# Design review: a minibinder against a Streptosporangiaceae C40 peptidase

The surface covered on this C40 family peptidase from Streptosporangiaceae consisted largely of loops. A tryptophan and an isoleucine lay toward one end, a tyrosine and an aspartate near the middle, and histidines, arginines and another tyrosine toward the other end. The 69-residue binder met them mainly with its N-terminal loop and first helix.

Target sequence: MTASAGAVAMQATAADAATVTTAQSSSKLSKVAKQRIKAHTAVSVAKKQVGDPYRWGASGPGAFDCSGLVMYAWRKAGVKLPRIAASQFRSVKKKISWKNLKPGDLMFFSGLGHVGMYVGHGNMIHSPHSGARVRIDKLSGYRKAAFVGAVRPGA

Starting binder: FQHIPGMTKEEEHAQFKMNLIELYPDNGGPPEKADEIFEQFVKLNPALSDKKMQKKLLRDFKKWVKKQQ

Backbone model:
Amino acid sequence: MTASAGAVAMQATAADAATVTTAQSSSKLSKVAKQRIKAHTAVSVAKKQVGDPYRWGASGPGAFDCSGLVMYAWRKAGVKLPRIAASQFRSVKKKISWKNLKPGDLMFFSGLGHVGMYVGHGNMIHSPHSGARVRIDKLSGYRKAAFVGAVRPGA
Amino acid sequence: FQHIPGMTKEEEHAQFKMNLIELYPDNGGPPEKADEIFEQFVKLNPALSDKKMQKKLLRDFKKWVKKQQ
């Protein structure tokens, strides 16, 4: 989209350099926009699982452990993730700091033993533990203190 | 607790630990003390890494957490 498609100024020899610069900028914006669409899909899919029970080893539909939930949601967005939380962290190259979290980012906690998906406004969706259900939790000081890192799939 | 293909014992332990850590606040514990309480529980339960015992340990941890209130 497409104000950045200022490649509208598509002319002449000076335009050759401008066209290349504009094309590179438009390509980068298209990649970012496509990732945002995939992330929106992953968030939407994850939210539809609210209330589904935690089950160790489950990756859906109907029940999930922590990494199974985020794998399921991102698969529906067209992005394959490994099954295990630590592998998800290691395999997704785009690392994200706490302050730069955007909806769809995967957040990892203490020893990479837990993963959730950021859904904006200081909230995370996850399947937290045996006996609980998929839910949205506020990111408190406790969770920030346990935070190990985040990744941005599809980027 | 089902085996997850490709999961190492270290990864399994980390996920089990986080099950207990996340369970603690749901059972009335102050969340900022979850790591401390987990470590105390581990010292009292050396079989924590034993897969056969994980289901029992999760139940015992829940009961123990409530008694620490």

Every structure and effect on binding described here was a computed estimate, plausible but never measured.

## The first helix and its flanking loops

In round 1, E11L+Q15L+N19F+D26T rendered the binder far less sticky in the prediction. Binder Gln15, Asn19 and Asp26 had made hydrogen bonds to target residues including Tyr54, Asp65 and His129, while binder Glu11 and Asp26 had paired with target Arg90 and Arg135. Losing so much polar chemistry probably hurt, though the variant could not be placed reliably.

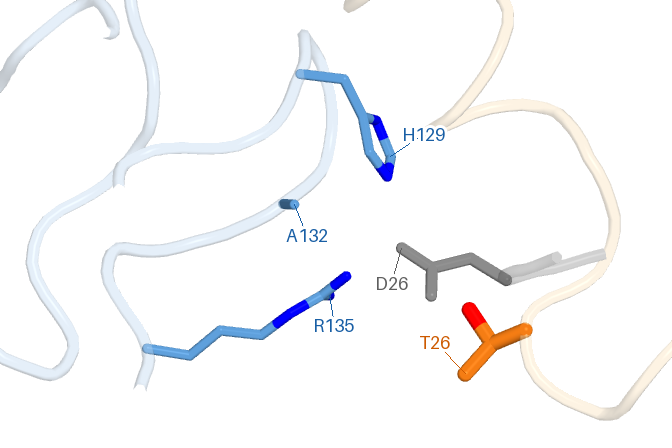
D26T overlaid on the earlier pose, with the old side chain gray, the new one orange, and target His129, Ala132 and Arg135 blue. Throughout, dashed lines are the polar contacts of just the one model drawn; a bond that most other predictions lack is treated as absent in the text.

Round 2 set M7Y+A14G+D26S against the starting design, and its predicted binding was far inferior. Binder Met7 had rested on target Ile84, and serine could not reproduce the salt bridge from binder Asp26 to target Arg135. Glycine may also have loosened the helix, but no dependable pose emerged to check this.

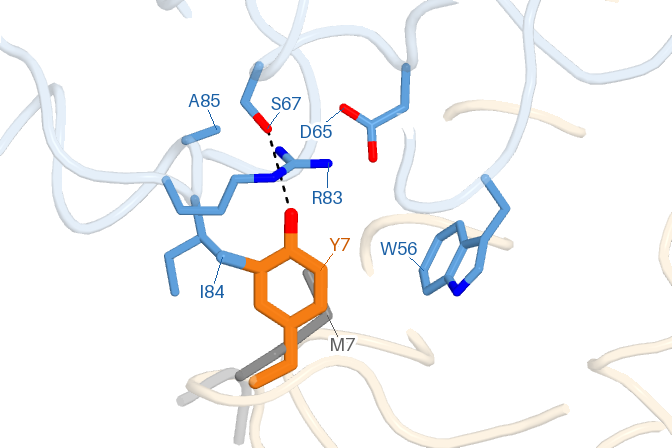
M7Y with target Trp56, Arg83 and Ile84.

What F1K+I4A+F16M+E22R produced in round 3 was much weaker predicted binding. Binder Phe1, Ile4 and Phe16 had all touched target Trp56, and binder Glu22 had paired with target Arg143. The new placement was uncertain, leaving reduced hydrophobic cover and the reversed charge as possible causes.

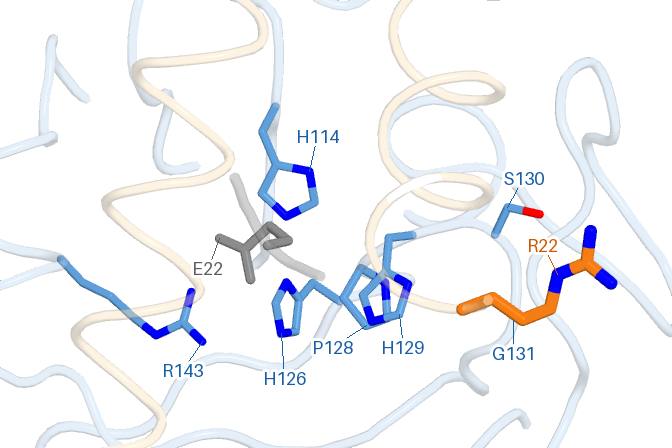
E22R overlaid on the earlier pose, with target His114, His129 and Arg143.

Round 4 put M7L+E12Y+Q15I in the binder: likely a far poorer partner than the starting design. Binder Glu12 and Gln15 had lain against target Trp56, and isoleucine could not replace the glutamine's hydrogen bonds to target Tyr54 and Asp65. Without a trustworthy pose, that explanation remained tentative.

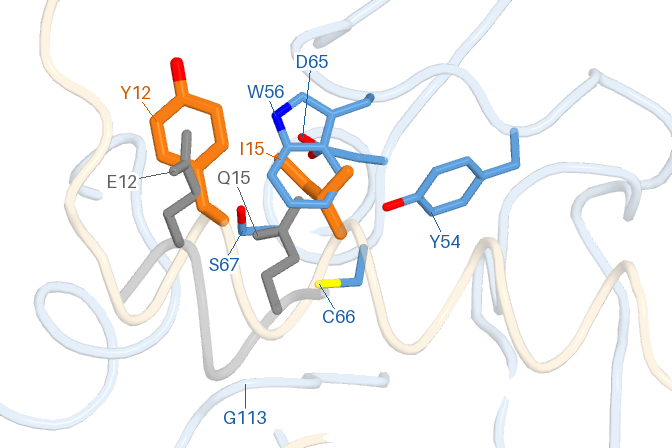
Q15I+E12Y overlaid on the earlier pose, with target Tyr54, Trp56 and Asp65.

In round 5, Q15R+L23F+P31A appeared strongly detrimental to modelled binding. Binder Phe23 and Ala31 kept their predecessors' contacts with target His129 and Tyr142. Binder Arg15 gained a salt bridge to target Asp65, but gave up the hydrogen bond to target Tyr54 and approached the like charge of target Arg83. Those costs may have outweighed the new pairing.

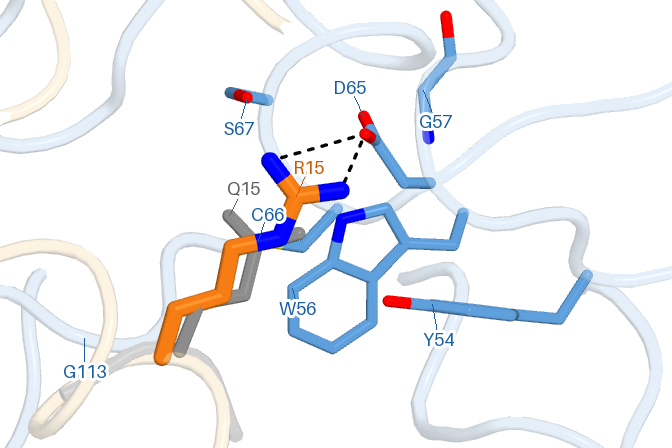
Q15R with target Tyr54, Trp56 and Asp65.

## Around target His129 and Tyr142

In round 6, Q2R+E12L+N19L+L23I was predicted to leave the binder much less adherent. Binder Asn19 had hydrogen-bonded to target Tyr54 and the backbone of target Ser130, while binder Leu23 leaned on target His129. Leucine is close to asparagine in size but lacks its amide, a plausible liability in a variant that found no convincing position.

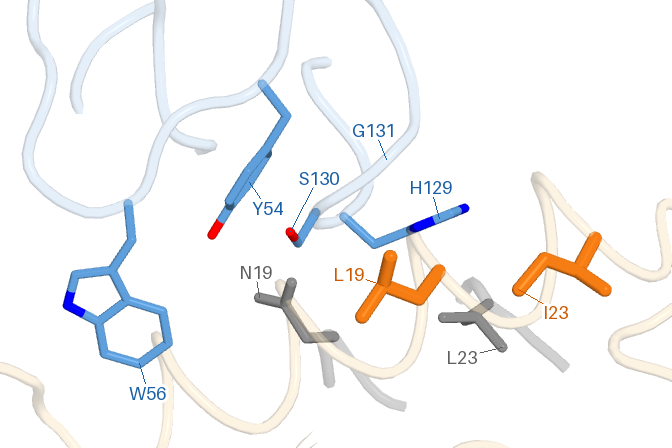
N19L+L23I overlaid on the earlier pose, with target Tyr54, His129 and Ser130.

Round 7 compared M7S+I21S+E22L+L23H with the starting design and found its computed binding far inferior. The changes removed hydrophobic side chains from beside target Ile84 and His129, along with the charge facing target Arg143. Any of these could have mattered, and the new arrangement was too uncertain to interpret.

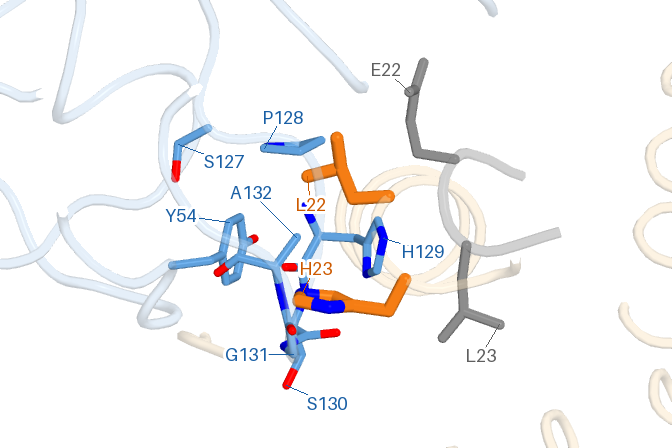
E22L+L23H overlaid on the earlier pose, with target Pro128, His129 and Ser130.

What H13S+M18W+I21V produced in round 8 was tighter predicted binding. Binder Met18 had touched target Gly113 and His114, whereas Trp18 reached target Phe109, His114, Tyr142, Arg143 and Ala146. Binder Val21 and Glu22 picked up target Tyr142, and the glutamate also paired with target Arg135. Binder position 13 made no lasting contact before or after.

The broad indole probably filled this partly aromatic site better than methionine had, although it was never tested alone. All three changes were carried forward in the best design so far.

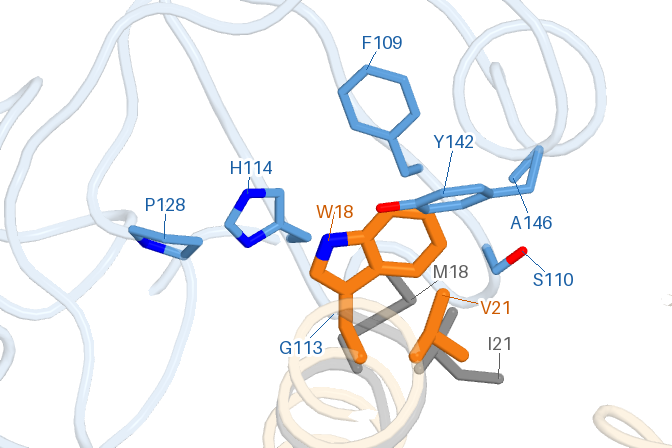
M18W+I21V with target Phe109, His114, Tyr142 and Ala146.

## Around target Asp65, Arg83 and Ile84

Round 9 introduced I4Y+A14H+Q15R: a much poorer binder, by prediction, than the best design so far. Binder Tyr4 added hydrogen bonds to target Arg83 and the backbone of target Gly57 but left target Ile84, while binder His14 settled against target Gly111. Binder Arg15 again paired with target Asp65 near Arg83. Its presence in two large setbacks made it a suspect, without isolating it.

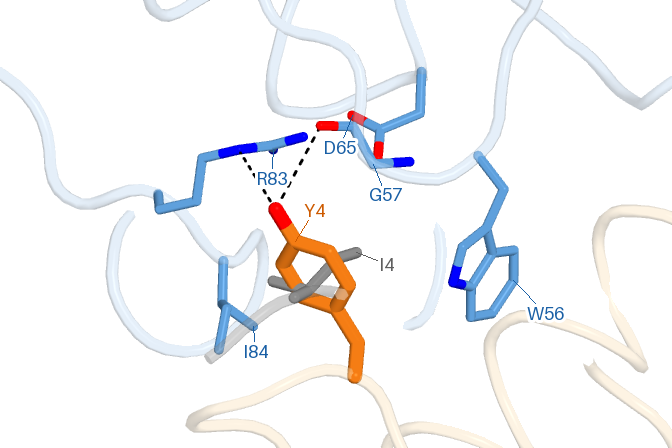
I4Y with target Trp56, Gly57, Arg83 and Ile84.

In round 10, E11D+L23F+P25V+P30E appeared beneficial to computed binding. The shorter binder Asp11 touched target Ile84, giving up target Ala86 and the salt bridge to target Arg90. Binder Phe23 and Val25 retained contact with target His129 and Tyr142, respectively, and binder position 30 still had no consistent partner.

An aromatic ring may have suited the histidine, and replacing a proline may have steadied the helix. However, hydrogen bonds to target Asp65 and Ser130 were lost, and the contacts did not clearly explain the gain. All four changes joined the best design so far.

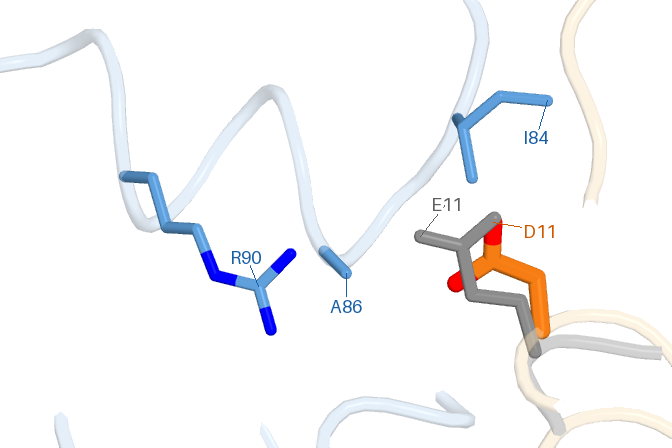
E11D with target Ile84, Ala86 and Arg90.

## The polar contacts from target Tyr54 to Arg143

In round 11, P5F+N19Q+E22L+V25R made the modelled binder less sticky. Binder Gln19 kept the hydrogen bond to target Tyr54 but lost the one to the backbone of target Pro128. Binder Leu22 surrendered salt bridges to target Arg135 and Arg143 and a hydrogen bond to target Tyr142. A new bond from binder Arg25 to that tyrosine apparently did not compensate.

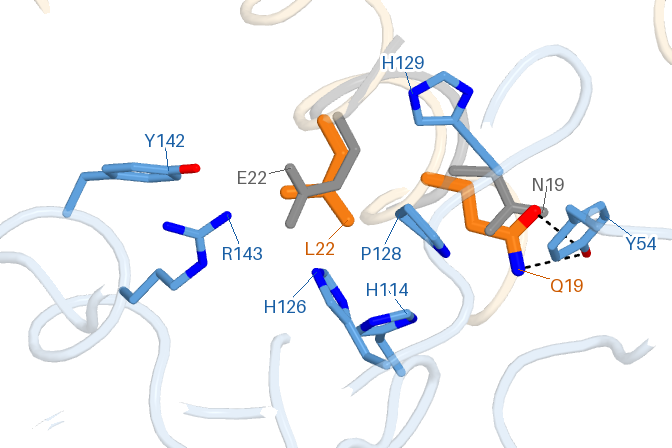
E22L+N19Q with target Tyr54, Pro128, Tyr142 and Arg143.

Round 12 set P5K+N19R+E22P against the best design so far, and its predicted binding was far inferior. Binder Arg19 still bonded to target Tyr54, but the link to target Pro128 and the salt bridges of binder Glu22 disappeared again. Proline, which lacks a backbone amide hydrogen, may additionally have strained the helix.

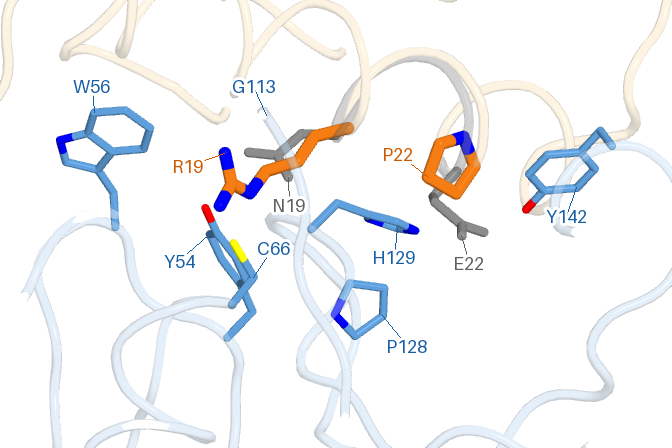
N19R+E22P with target Tyr54, His129 and Tyr142.

The result of D11L+A14V+Q15L+E22H in round 13 was much weaker computed binding. Binder Leu11 met target Ala86, and binder Val14 met target Gly111 and Gly113. Binder Leu15 lost the hydrogen bond to target Tyr54, while binder His22 bonded to target His114 and Tyr142 without either salt bridge. The new contacts seemed a poor exchange for the polar ones removed.

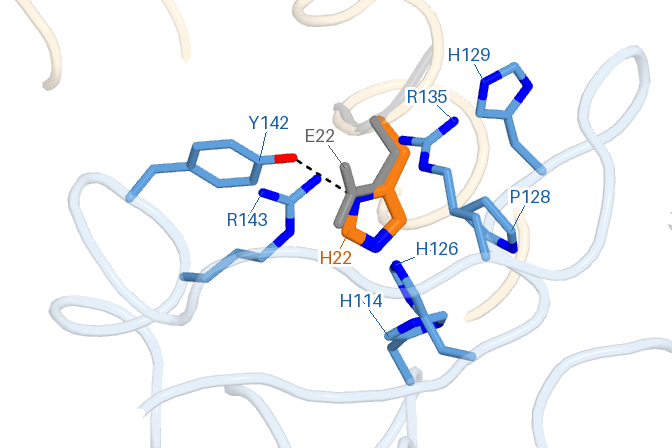
E22H with target His114, Arg135, Tyr142 and Arg143.

Round 14 placed I4L+E12D+Q15E+L44A in the binder: expected to bind far more poorly than the best design so far. Binder Glu15 lost the bond to target Tyr54 and brought a negative charge near target Asp65, suggesting repulsion. Binder Leu4 also lost target Trp56 and Arg83. A backbone hydrogen bond from binder Ala44 to target Ser130 did not rescue the variant.

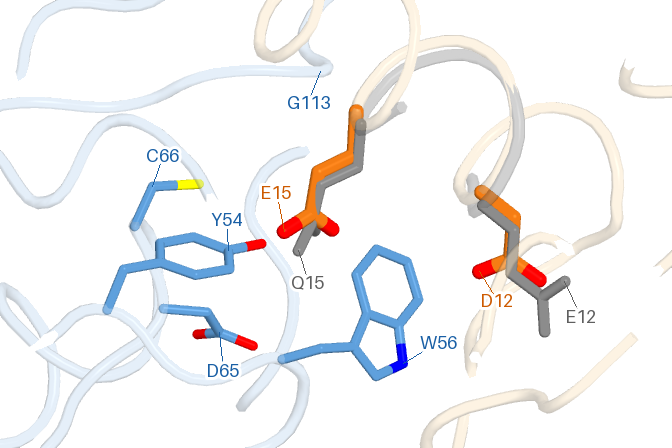
Q15E+E12D with target Tyr54, Trp56 and Asp65.

## Target Trp56 and the edges of the site

In round 15, F16L+A47S+Q68F appeared roughly neutral for predicted binding and was not kept. Binder Leu16 lay against target Trp56 as phenylalanine had. Binder Ser47 lost its hold on that ring, and binder position 68 lost a glancing contact with target Tyr142. Those contacts may have been dispensable, or offset by binder Phe1 returning to target Trp56 and binder Asn19 to target Ser130.

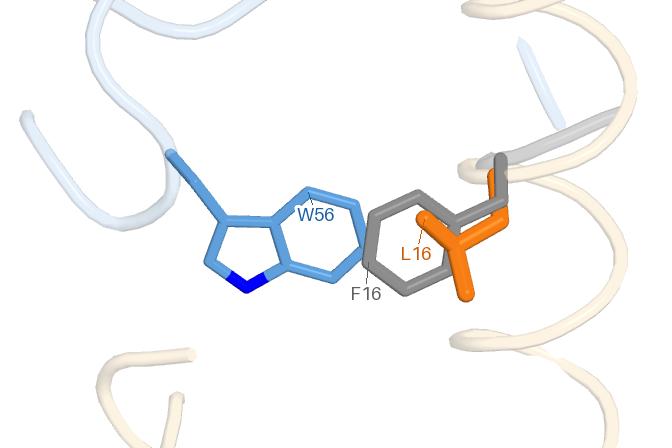
F16L with target Trp56.

In round 16, I4W+G6V+E12W was computed to make the binder much less sticky. Binder Ile4 had nestled among target Trp56, Gly57, Arg83 and Ile84, whereas Trp4 only grazed the arginine, perhaps being too bulky to fit. Binder Trp12 gained firmer contact with target Trp56, but binder Met7 lost its own.

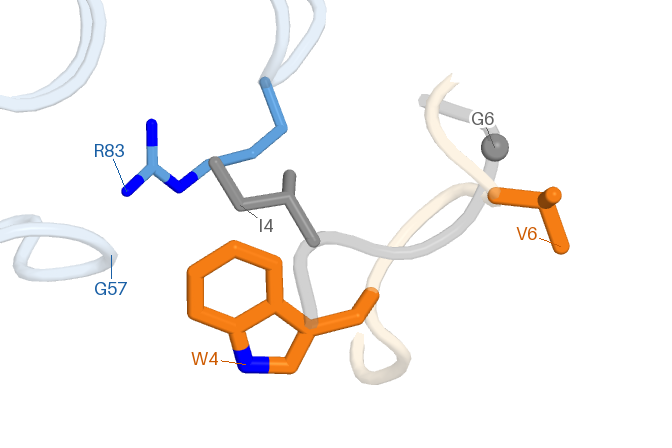
I4W+G6V with target Gly57 and Arg83, the old binder overlaid on the new pose.

Round 17 weighed G6S+D11K+E12L+F16Y against the best design so far, and its modelled binding was far inferior. Binder Lys11 shifted from target Ile84 to Ala86, where nearby target Arg90 may have repelled it. Binder Leu12 and Tyr16 both touched target Trp56, but binder Met7 and Ala47 no longer did.

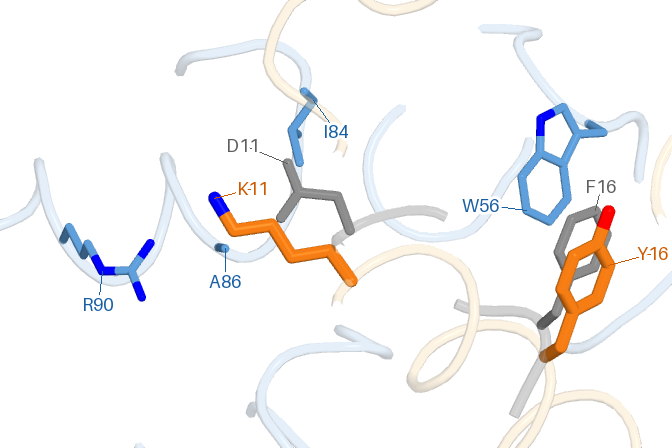
D11K+F16Y with target Trp56, Ile84, Ala86 and Arg90.

What G6T+F16Y+E22K+L44K produced in round 18 was much weaker predicted binding. Lysine reversed the charge that binder Glu22 had presented to target Arg135 and Arg143. Repulsion was a reasonable inference, though no reliable pose was available to support it.

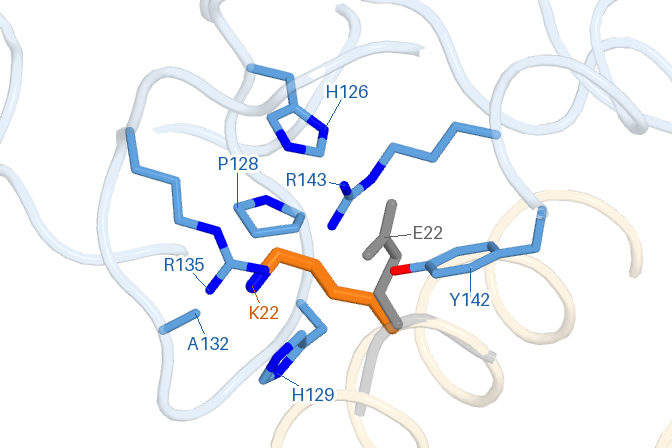
E22K overlaid on the earlier pose, with target Arg135, Tyr142 and Arg143.

## The interface as a whole

The best design overall came from round 10. It carried E11D+H13S+M18W+I21V+L23F+P25V+P30E and was predicted to bind far better than the start.

Final binder: FQHIPGMTKEDESAQFKWNLVEFYVDNGGEPEKADEIFEQFVKLNPALSDKKMQKKLLRDFKKWVKKQQ

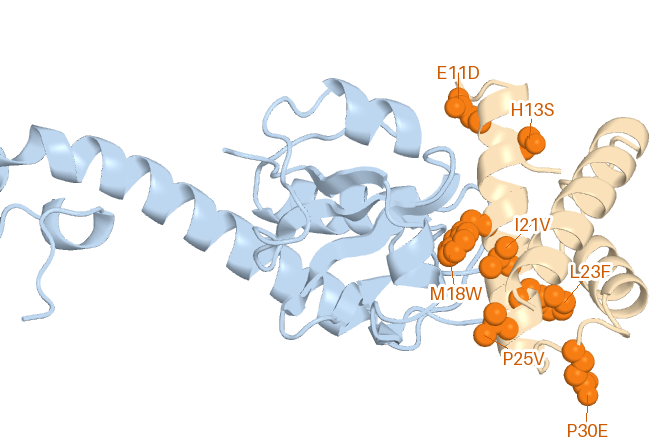
The final complex, with the target pale blue, the binder pale orange and side chains that differ from the start as orange spheres.

The predictions favored a helix combining specific polar contacts with broad packing. Binder Gln15 and Asn19 supplied neutral amides to target Tyr54. Binder Glu22 supplied an acid to target Arg135 and Arg143, and binder Asp26 another to target His129 and Arg135. Every variant that replaced one of these four fared worse, though always alongside other changes.

For packing, the favored design placed a large aromatic at binder position 18, against target His114 and Tyr142, and compact valines at binder positions 21 and 25 against the same tyrosine. Binder Phe23 covered target His129, while binder Ile4 and Met7 spanned target Trp56 and Ile84. Binder position 16 appeared to accept either phenylalanine or leucine.

The predictions argued against a charged or purely hydrophobic residue at binder position 15, removal of the acids at 22 and 26, lysine at 11, and trading the isoleucine at 4 for a smaller, bulkier or differently branched side chain. They favored extending the packing around target Tyr142 while leaving the binder's central amides and acids in place.